# Nanobody design against a putative pterin-4-alpha-carbinolamine dehydratase

The target is a putative pterin-4-alpha-carbinolamine dehydratase from Cystobacterineae.

Target sequence: MAYDRTLLTPQELQSFLAAHPQWRHEGEMLRRTYEAPSFLAGIEFVRRLAQVAEAHDHHPDIDIRWRKVSLALSTHDAGGITFRDPKLAAEADRLFAEVGSSEGPKGA

Starting nanobody, numbered sequentially along the chain: QVQLVESGGALVQPGGSLRLSCAASGFTDTPDLLRWYRQAPGKEREWVAGMEFDHGLTSYEDSVKGRFTISRDDARNTVYLQMNSLKPEDTAVYYCNVISRKMYWGQGTQVTVSS

Backbone model:
Amino acid sequence: MAYDRTLLTPQELQSFLAAHPQWRHEGEMLRRTYEAPSFLAGIEFVRRLAQVAEAHDHHPDIDIRWRKVSLALSTHDAGGITFRDPKLAAEADRLFAEVGSSEGPKGA
Amino acid sequence: QVQLVESGGALVQPGGSLRLSCAASGFTDTPDLLRWYRQAPGKEREWVAGMEFDHGLTSYEDSVKGRFTISRDDARNTVYLQMNSLKPEDTAVYYCNVISRKMYWGQGTQVTVSS
């Protein structure tokens, strides 16, 4: 089933950015760079994020440079930012907190 | 079947207050985004307020900010729009909108602000 493609209003987007100050709106995308405690922690973060992305059928751009993982999110078929983008961004933040909160991924 | 039913629209004097309600039923999924829209005669429907469901993060169109408040009561499956300091330009049909797996609309409730 096609998911709703209605763009966020500027105010909805600004409300998200104010509540999530490590995310930025740049080039019609939501962007954040994470610095993992190790390369393997960053890979585990990406692995978990990939499972969530597949489950939502909504996928970020992912760039990995050693311990730095950069995400960029938009809804291409809507031509901008929809609620799906902040939703996945919030999931990514939660997953990263799990991976980076101690000595590495739980249950790995 | 999913239903959204708005109520609370009325004729009110400038400076007055109203609370609109949007009763939701038939949902099987948790909503993602709750919104209010309005449409004045001869104008396009415009967004008024929104609430992200999971954390309750709210946002407002500039002309209503500080006067309108979106809220909800999960026990009653109801979304509210508290409207204070009403002005004649707030006159419109107000629509509830819920986004989950699909986008759902209510039938609207008329708000008229006039002497």
């Amino acid at each position: 089933m096609a998911y709703d493609r209605t763009l966020l209003t500027p105010q909805e987007l600004q409300s998200f950015l104010a509540a999530h100050p490590q995310w930025r709106h740049e080039g019609e995308m939501l962007r954040r760079t994470y610095e993992a405690p190790s390369f393997l922690a960053g890979i585990e973060f990406v692995r978990r994020l990939a499972q969530v992305a597949e489950a939502h059928d909504h996928h970020p751009d992912i760039d990995i440079r050693w311990r730095k993982v950069s995400l960029a999110l938009s809804t291409h078929d809507a031509g901008g930012i929809t609620f799906r983008d902040p939703k996945l961004a919030a999931e990514a933040d939660r997953l990263f907190a799990e991976v980076g909160s101690s000595e590495g991924p739980k249950g790995a | 079947q999913v239903q959204l039913v708005e109520s609370g629209g009325a004729l009110v004097q400038p400076g007055g207050s109203l609370r609109l309600s949007c009763a939701a039923s038939g949902f099987t999924d948790t909503p993602d985004l709750l919104r209010w829209y309005r449409q004045a005669p001869g104008k396009e429907r415009e967004w008024v307020a929104g609430m992200e469901f999971d954390h309750g993060l709210t946002s407002y169109e500039d002309s209503v900010k500080g006067r309108f408040t979106i809220s909800r009561d999960d026990a009653r499956n109801t979304v509210y729009l508290q409207m204070n300091s009403l002005k004649p330009e707030d006159t419109a049909v107000y629509y509830c909108n819920v986004i989950s797996r699909k986008m759902y609309w209510g039938q609207g409730t008329q708000v008229t602000v006039s002497s």

All structures and outcomes here are computed by a structural model, so they are plausible but unmeasured.

## R35Y + S100N

The variant R35Y + S100N is predicted to bind far worse than its parent, the starting nanobody. In the parent, CDR1 Arg35 forms a salt bridge with target Glu12 and hydrogen-bonds to the backbone of target Leu7, while CDR3 Ser100 only grazes target Phe83. The variant cannot be placed reliably. Losing arginine's charge is a plausible cause, though the swaps are not separated.

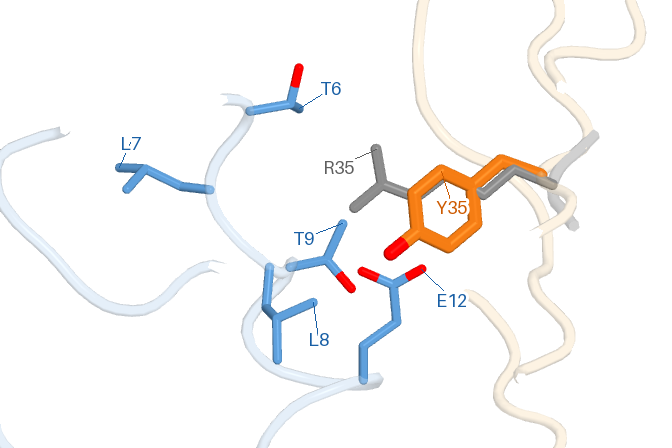
R35Y near target Leu7 and Glu12, with the variant laid onto the parent's pose, the old side chain in gray, the new in orange and target residues in blue. In every panel, a dashed line is a polar contact in that particular model; the discussion ignores those that don't recur across predictions.

## L33M + S100F

Predicted affinity falls sharply with L33M + S100F. CDR1 Leu33 lightly touches target Leu8, Glu12 and Phe83, and binder Ser100 also lies at the edge of Phe83. The variant has no dependable pose. A longer or bulkier side chain may not fit here, but such faint contacts explain little.

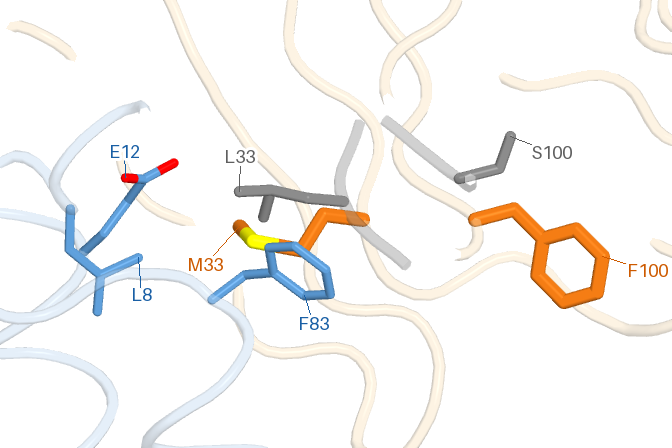
L33M + S100F with target Leu8, Glu12 and Phe83.

## D32E + I99N

D32E + I99N is inferior by the score. In CDR1, Glu32 preserves the aspartate's packing on target Phe83 and its salt bridge to target Lys87. In CDR3, Ile99 rests against target Asp4 and Phe83, whereas Asn99 finds no stable partner. Giving up that hydrophobic packing is the likelier cost.

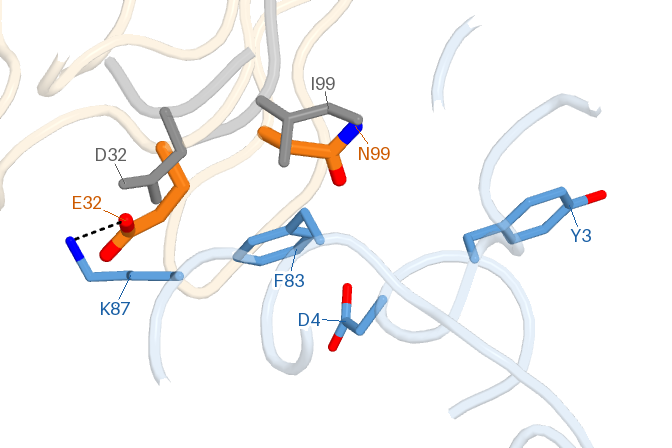
D32E + I99N with target Tyr3, Asp4, Phe83 and Lys87.

## H55L + K102R

H55L + K102R is predicted to be advantageous and becomes the parent. CDR2 His55 has no lasting contact, but Leu55 settles against target Phe16, Pro86 and Ala90, a nonpolar helical patch suited to leucine. CDR3 Arg102 merely brushes target Tyr3, so the leucine probably contributes more. Nearby, binder Asp54 gains a salt bridge to target Lys87, while binder Leu57 loses target Ala19.

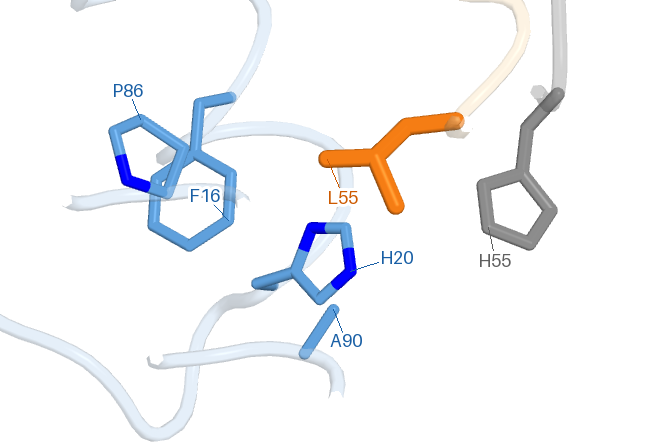
H55L with target Phe16, His20, Pro86 and Ala90.

## L57I + I99H + M103E

With L57I + I99H + M103E, predicted affinity falls. CDR2 Ile57 adds target Ser15 and Ala19 to the leucine's contact with Phe16. Binder His99 hydrogen-bonds to target Asp4 but gives up the isoleucine's packing on Tyr3 and Phe83. CDR3 Met103 lies against target Met1 and Thr6, whereas Glu103 brings a negative charge close to Asp4. Repulsion and lost packing may outweigh the new contacts.

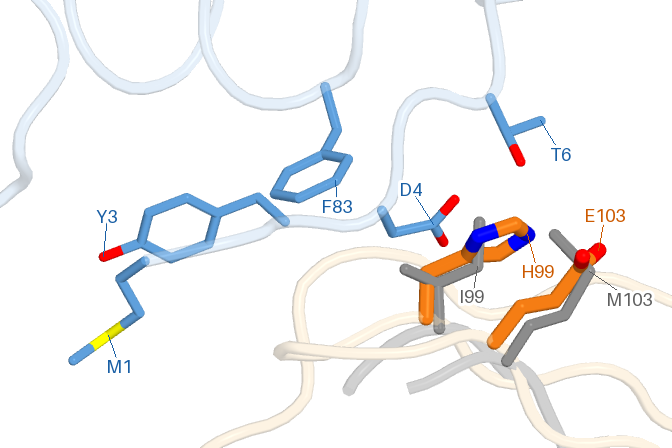
I99H + M103E with target Met1, Tyr3, Asp4, Thr6 and Phe83.

## T30R + L57I

The variant T30R + L57I is predicted to bind worse. CDR1 position 30 makes no steady contact as either threonine or arginine. Binder Ile57 keeps target Phe16 and adds Ser15, and binder Ser59 gains a hydrogen bond to that serine. These contacts do not explain the decline.

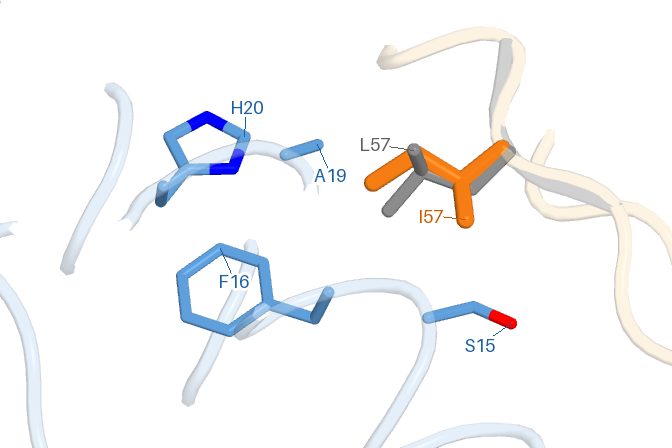
L57I with target Ser15, Phe16, Ala19 and His20.

## D54E + I99H

D54E + I99H is predicted to be severely damaging. CDR2 Asp54 pairs with target Lys87, but Glu54 here lies near the like-charged target Glu91. Binder His99 again trades target Tyr3 and Phe83 for Asp4. Binder Leu55 also loses target Pro86, and binder Met103 loses Thr6. Packing thus erodes in both loops, and neither swap can take the blame alone.

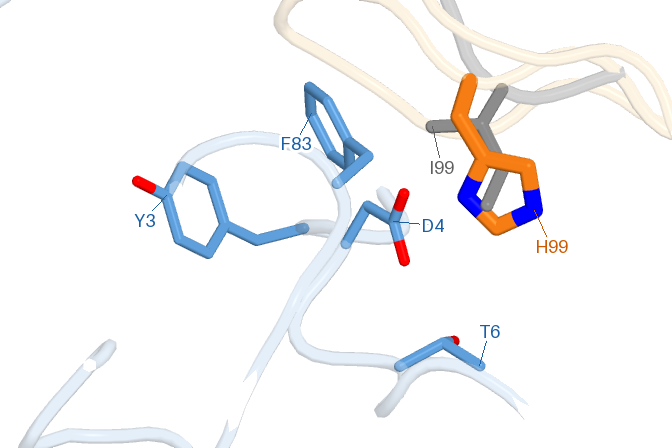
I99H with target Tyr3, Asp4, Thr6 and Phe83.

## E52L + T58P

Predicted affinity rises with E52L + T58P, and both CDR2 swaps carry forward. Glu52 has no steady partner, while Leu52 packs against target Phe83 and Pro86, extending the hydrophobic contact beside binder Leu55. Pro58 retains the threonine's backbone hydrogen bond to target Ser15, and binder Leu57 regains target Ala19. The new packing is a likely benefit, and proline may also stiffen the loop.

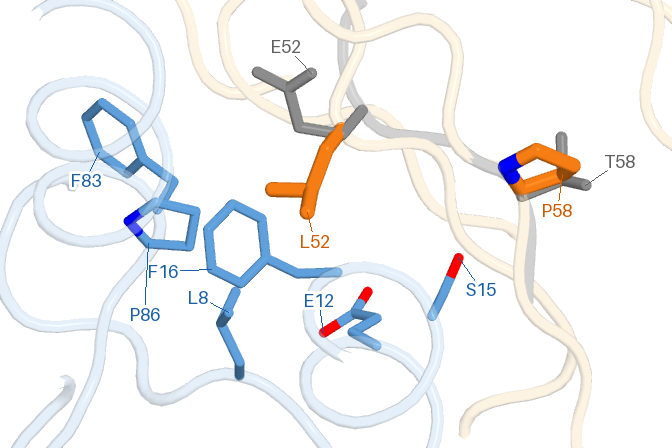
E52L + T58P with target Leu8, Glu12, Ser15, Phe16, Phe83 and Pro86.

## F53V + D54E + I99L

F53V + D54E + I99L is superior by the score and becomes the parent. CDR2 position 53 has no stable contact before or after. This time binder Glu54 keeps the salt bridge to target Lys87, so its placement appears to depend on the accompanying swaps.

Binder Leu99 holds target Tyr3 and Thr6 while releasing Phe83. Binder Asp32 gains packing and a hydrogen bond with Tyr3, and binder Met103 reaches target Ala2. A closer fit to the target's N-terminal segment may explain the gain.

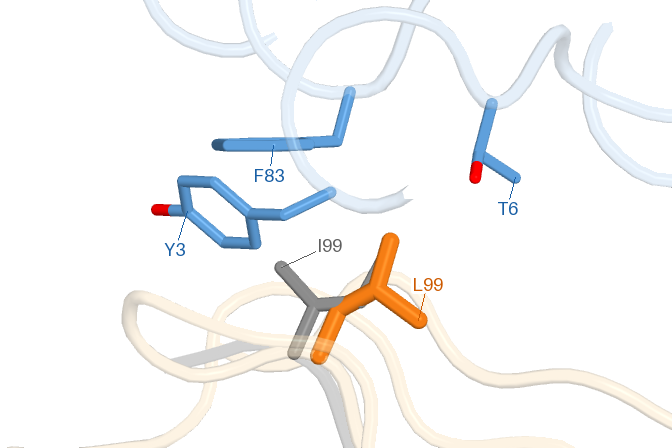
I99L with target Tyr3, Thr6 and Phe83.

## R35V + S59A

The variant R35V + S59A is predicted to bind much worse, and its pose is unresolved. Valine cannot reproduce the bonds from binder Arg35 to target Glu12 and the Leu7 backbone. Alanine removes the hydroxyl of CDR2 Ser59, which sits against target Gln11 and Glu12. Both swaps strip polar groups from around the same glutamate, which may undo the interface.

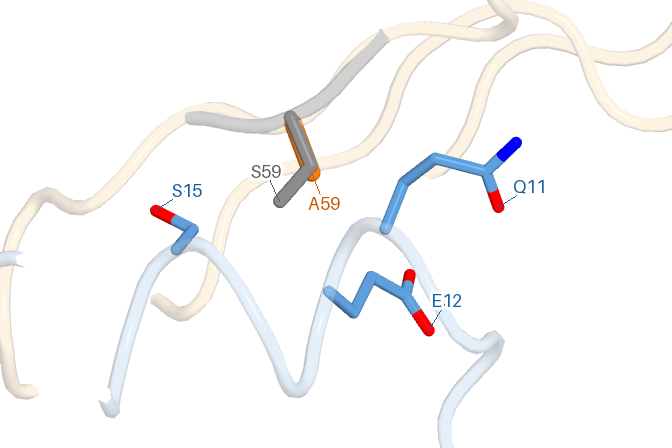
S59A with target Gln11, Glu12 and Ser15, the variant laid onto the parent's pose.

## L33F + L57I

L33F + L57I is far inferior by the score. Binder Phe33 packs on target Thr6, where the leucine only skimmed Leu8 and Glu12. Binder Ile57 keeps target Phe16 but exchanges Ala19 for Ser15. Elsewhere, binder Asp32, Leu52 and Leu99 lose packing on target Tyr3, Phe83 and Thr6, respectively. The large ring may be displacing its neighbours.

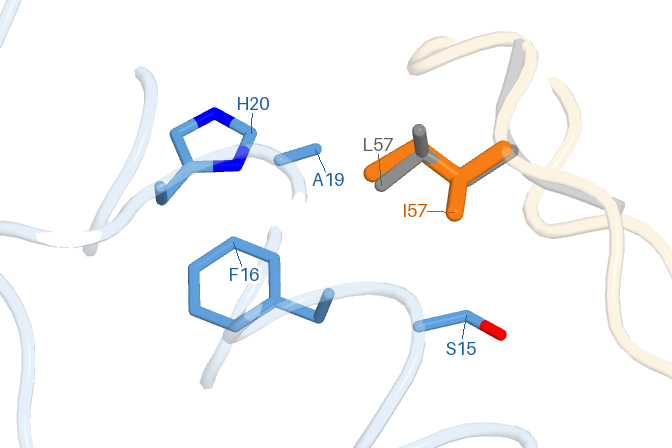
L57I with target Ser15, Phe16, Ala19 and His20.

## D32M + S100L

Predicted affinity drops with D32M + S100L. Binder Met32 still packs on target Phe83 but cannot replace the aspartate's salt bridge to Lys87 or hydrogen bond to Tyr3. Binder Leu100 loses the serine's faint touch on Tyr3. Binder Leu52 and Arg101 pick up target Leu8 and Met1, but apparently too little to offset the lost polar bonds and weaker packing at Thr6 and Ala2.

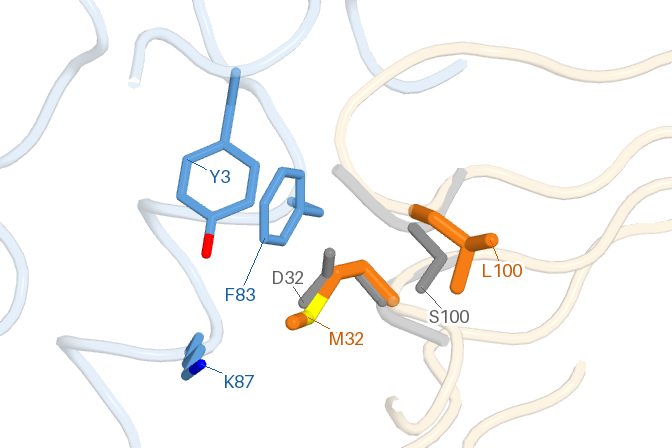
D32M + S100L with target Tyr3, Phe83 and Lys87.

## L55I + R101M

L55I + R101M is predicted to be damaging. Binder Ile55 meets the same target residues as leucine: Phe16, Pro86 and Ala90. CDR3 position 101 only grazes target Tyr3 as either arginine or methionine. Altered branching or lost charge could matter, but the contacts leave the result unexplained.

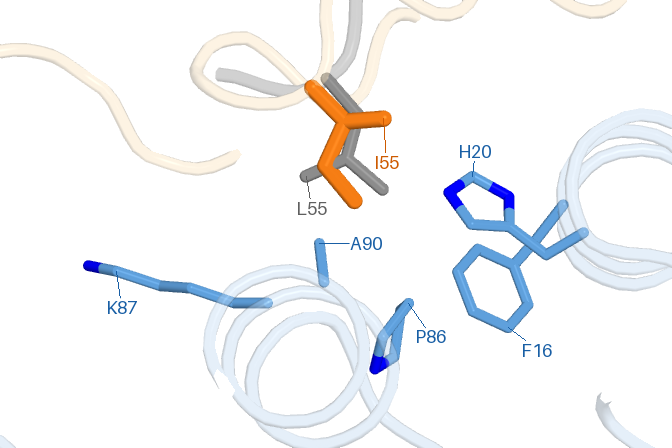
L55I with target Phe16, His20, Pro86, Lys87 and Ala90.

## G50A + L55V + S100D

With G50A + L55V + S100D, predicted affinity falls steeply. CDR2 Ala50 presses on target Glu12, which glycine hardly touches. Binder Val55 loses target Phe16 and only skims His20, Pro86 and Ala90, suggesting it is too short for this patch. Binder Asp100 has no steady contact. The hydrogen bonds from binder Asp32 to target Tyr3 and from binder Arg35 to the target Leu7 backbone also disappear, so the disturbance spreads beyond the swapped positions.

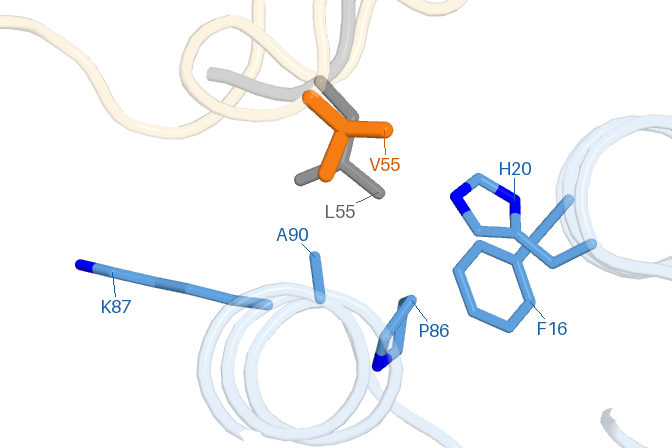
L55V with target Phe16, His20, Pro86, Lys87 and Ala90.

## R35Y + L57T + S59N

R35Y + L57T + S59N is predicted to bind far worse, and the nanobody adopts a different pose. Binder Tyr35 abandons target Leu7 and Glu12 for Ala19 and His20, hydrogen-bonding to the histidine. Binder Thr57 moves from target Phe16 and Ala19 to Arg94, and binder Asn59 loses the serine's contacts with target Gln11 and Glu12. The shift fits the idea that Arg35 helps fix the orientation, though it is never swapped alone.

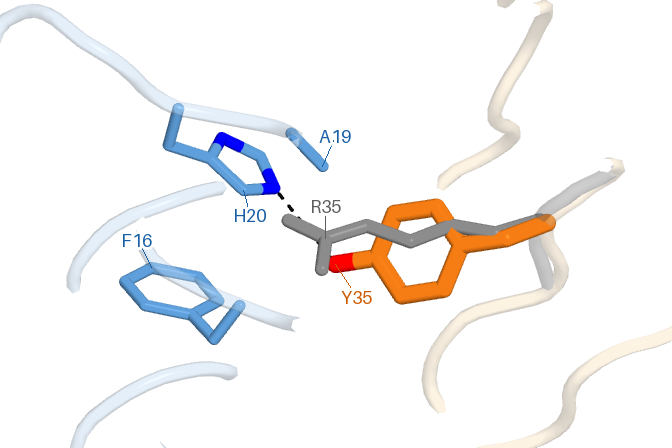
R35Y with target Phe16, Ala19 and His20, the old binder laid onto the new pose.

## L33F + L52M

L33F + L52M is predicted to be very damaging. Binder Phe33 now packs on target Leu8, Glu12 and Phe83. Binder Met52 keeps target Pro86 but trades Phe83 for Leu8 and Glu12. Meanwhile, binder Asp32 loses target Tyr3, and binder Glu54 loses its salt bridge to Lys87. As with the earlier Phe33 variant, extra bulk seems to come at the expense of established contacts.

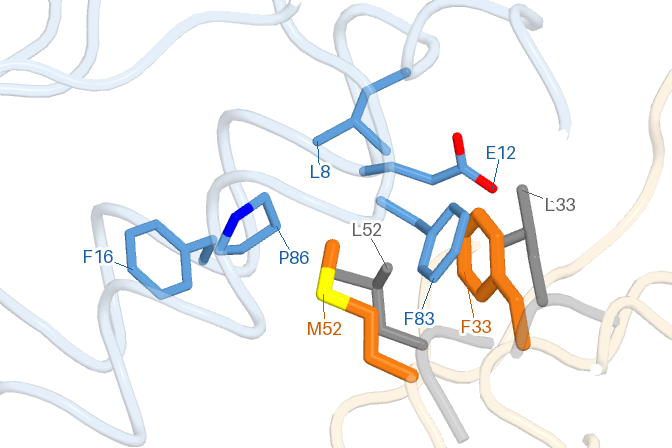
L33F + L52M with target Leu8, Glu12, Phe16, Phe83 and Pro86.

## L33I + R101M

The variant L33I + R101M is inferior by the score. Binder Ile33 shifts from the leucine's light contact with target Leu8 and Glu12 onto Phe83, and binder Met101 makes a backbone hydrogen bond to target Tyr3. However, binder Leu52 loses both Phe83 and Pro86. Even a same-sized replacement at position 33 may disturb this neighbouring packing.

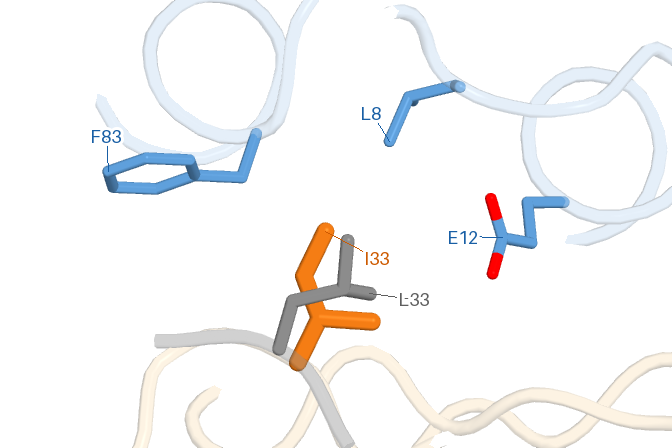
L33I with target Leu8, Glu12 and Phe83.

## L57E + R101M

Predicted affinity falls with L57E + R101M. Binder Glu57 keeps target Ala19 but loses Phe16, whose ring is a poor partner for a carboxylate. Binder Met101 grazes target Tyr3 much as arginine does, while binder Asp32 loses Tyr3 and binder Met103 loses target Ala2. Every variant with R101M declines, so that swap may share the blame.

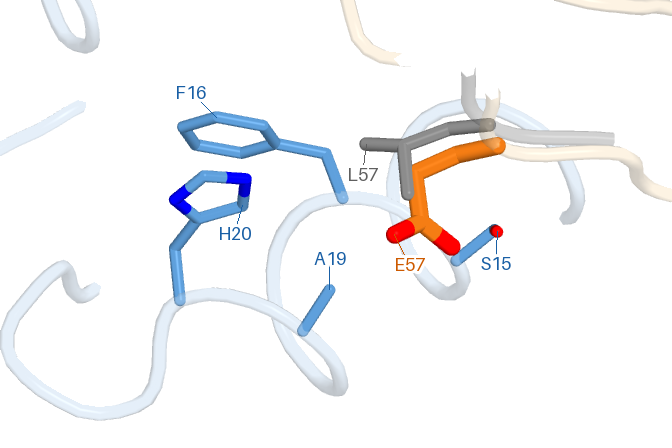
L57E with target Ser15, Phe16, Ala19 and His20.

## The resulting design

The best design carries E52L + F53V + D54E + H55L + T58P + I99L + K102R. It is predicted to bind far better than the starting nanobody, with a confidently modelled interface.

Final sequence: QVQLVESGGALVQPGGSLRLSCAASGFTDTPDLLRWYRQAPGKEREWVAGMLVELGLPSYEDSVKGRFTISRDDARNTVYLQMNSLKPEDTAVYYCNVLSRRMYWGQGTQVTVSS

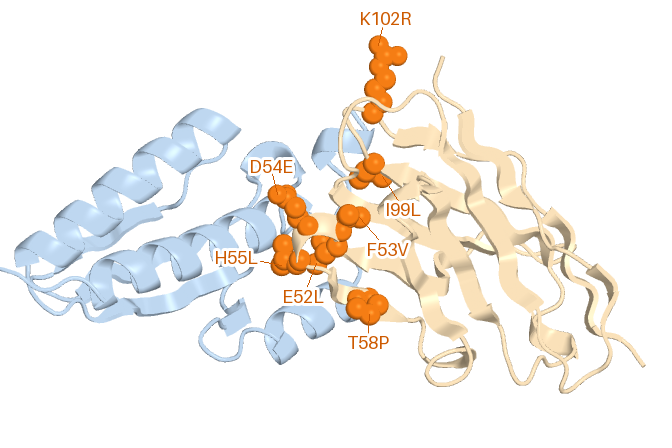
The final complex, with the target in pale blue, the binder in pale orange and side chains that differ from the start as orange spheres.

## What the target wants from a binder

Because every variant combines swaps, these preferences are inferred from patterns. The predictions favor keeping binder Arg35, whose long, positive side chain reaches target Glu12 and the Leu7 backbone. Framework Trp47 packs on target Thr9, Gln11 and Glu12 and hydrogen-bonds to the glutamate, with the small, polar binder Ser59 alongside.

On the target's helices, the predictions favor leucine at binder positions 52, 55 and 57, together covering Phe16, Ala19, Phe83, Pro86 and Ala90. Binder Pro58 maintains a backbone hydrogen bond to target Ser15. Acidic side chains at binder positions 32 and 54 pair with target Lys87, and Asp32 also bonds to Tyr3. Nonpolar binder Leu99 and Met103 cover target Ala2, Tyr3 and Thr6.

The predictions disfavor removing the charge at binder position 32 or 35, putting polar residues at 57 or 99, using beta-branched residues at 55 or 57, and placing an acid near target Asp4. They also favor leaving binder Leu33, Ser100 and Arg101 alone, although these hardly touch the target. A new contact tends to help only when the surrounding ones survive.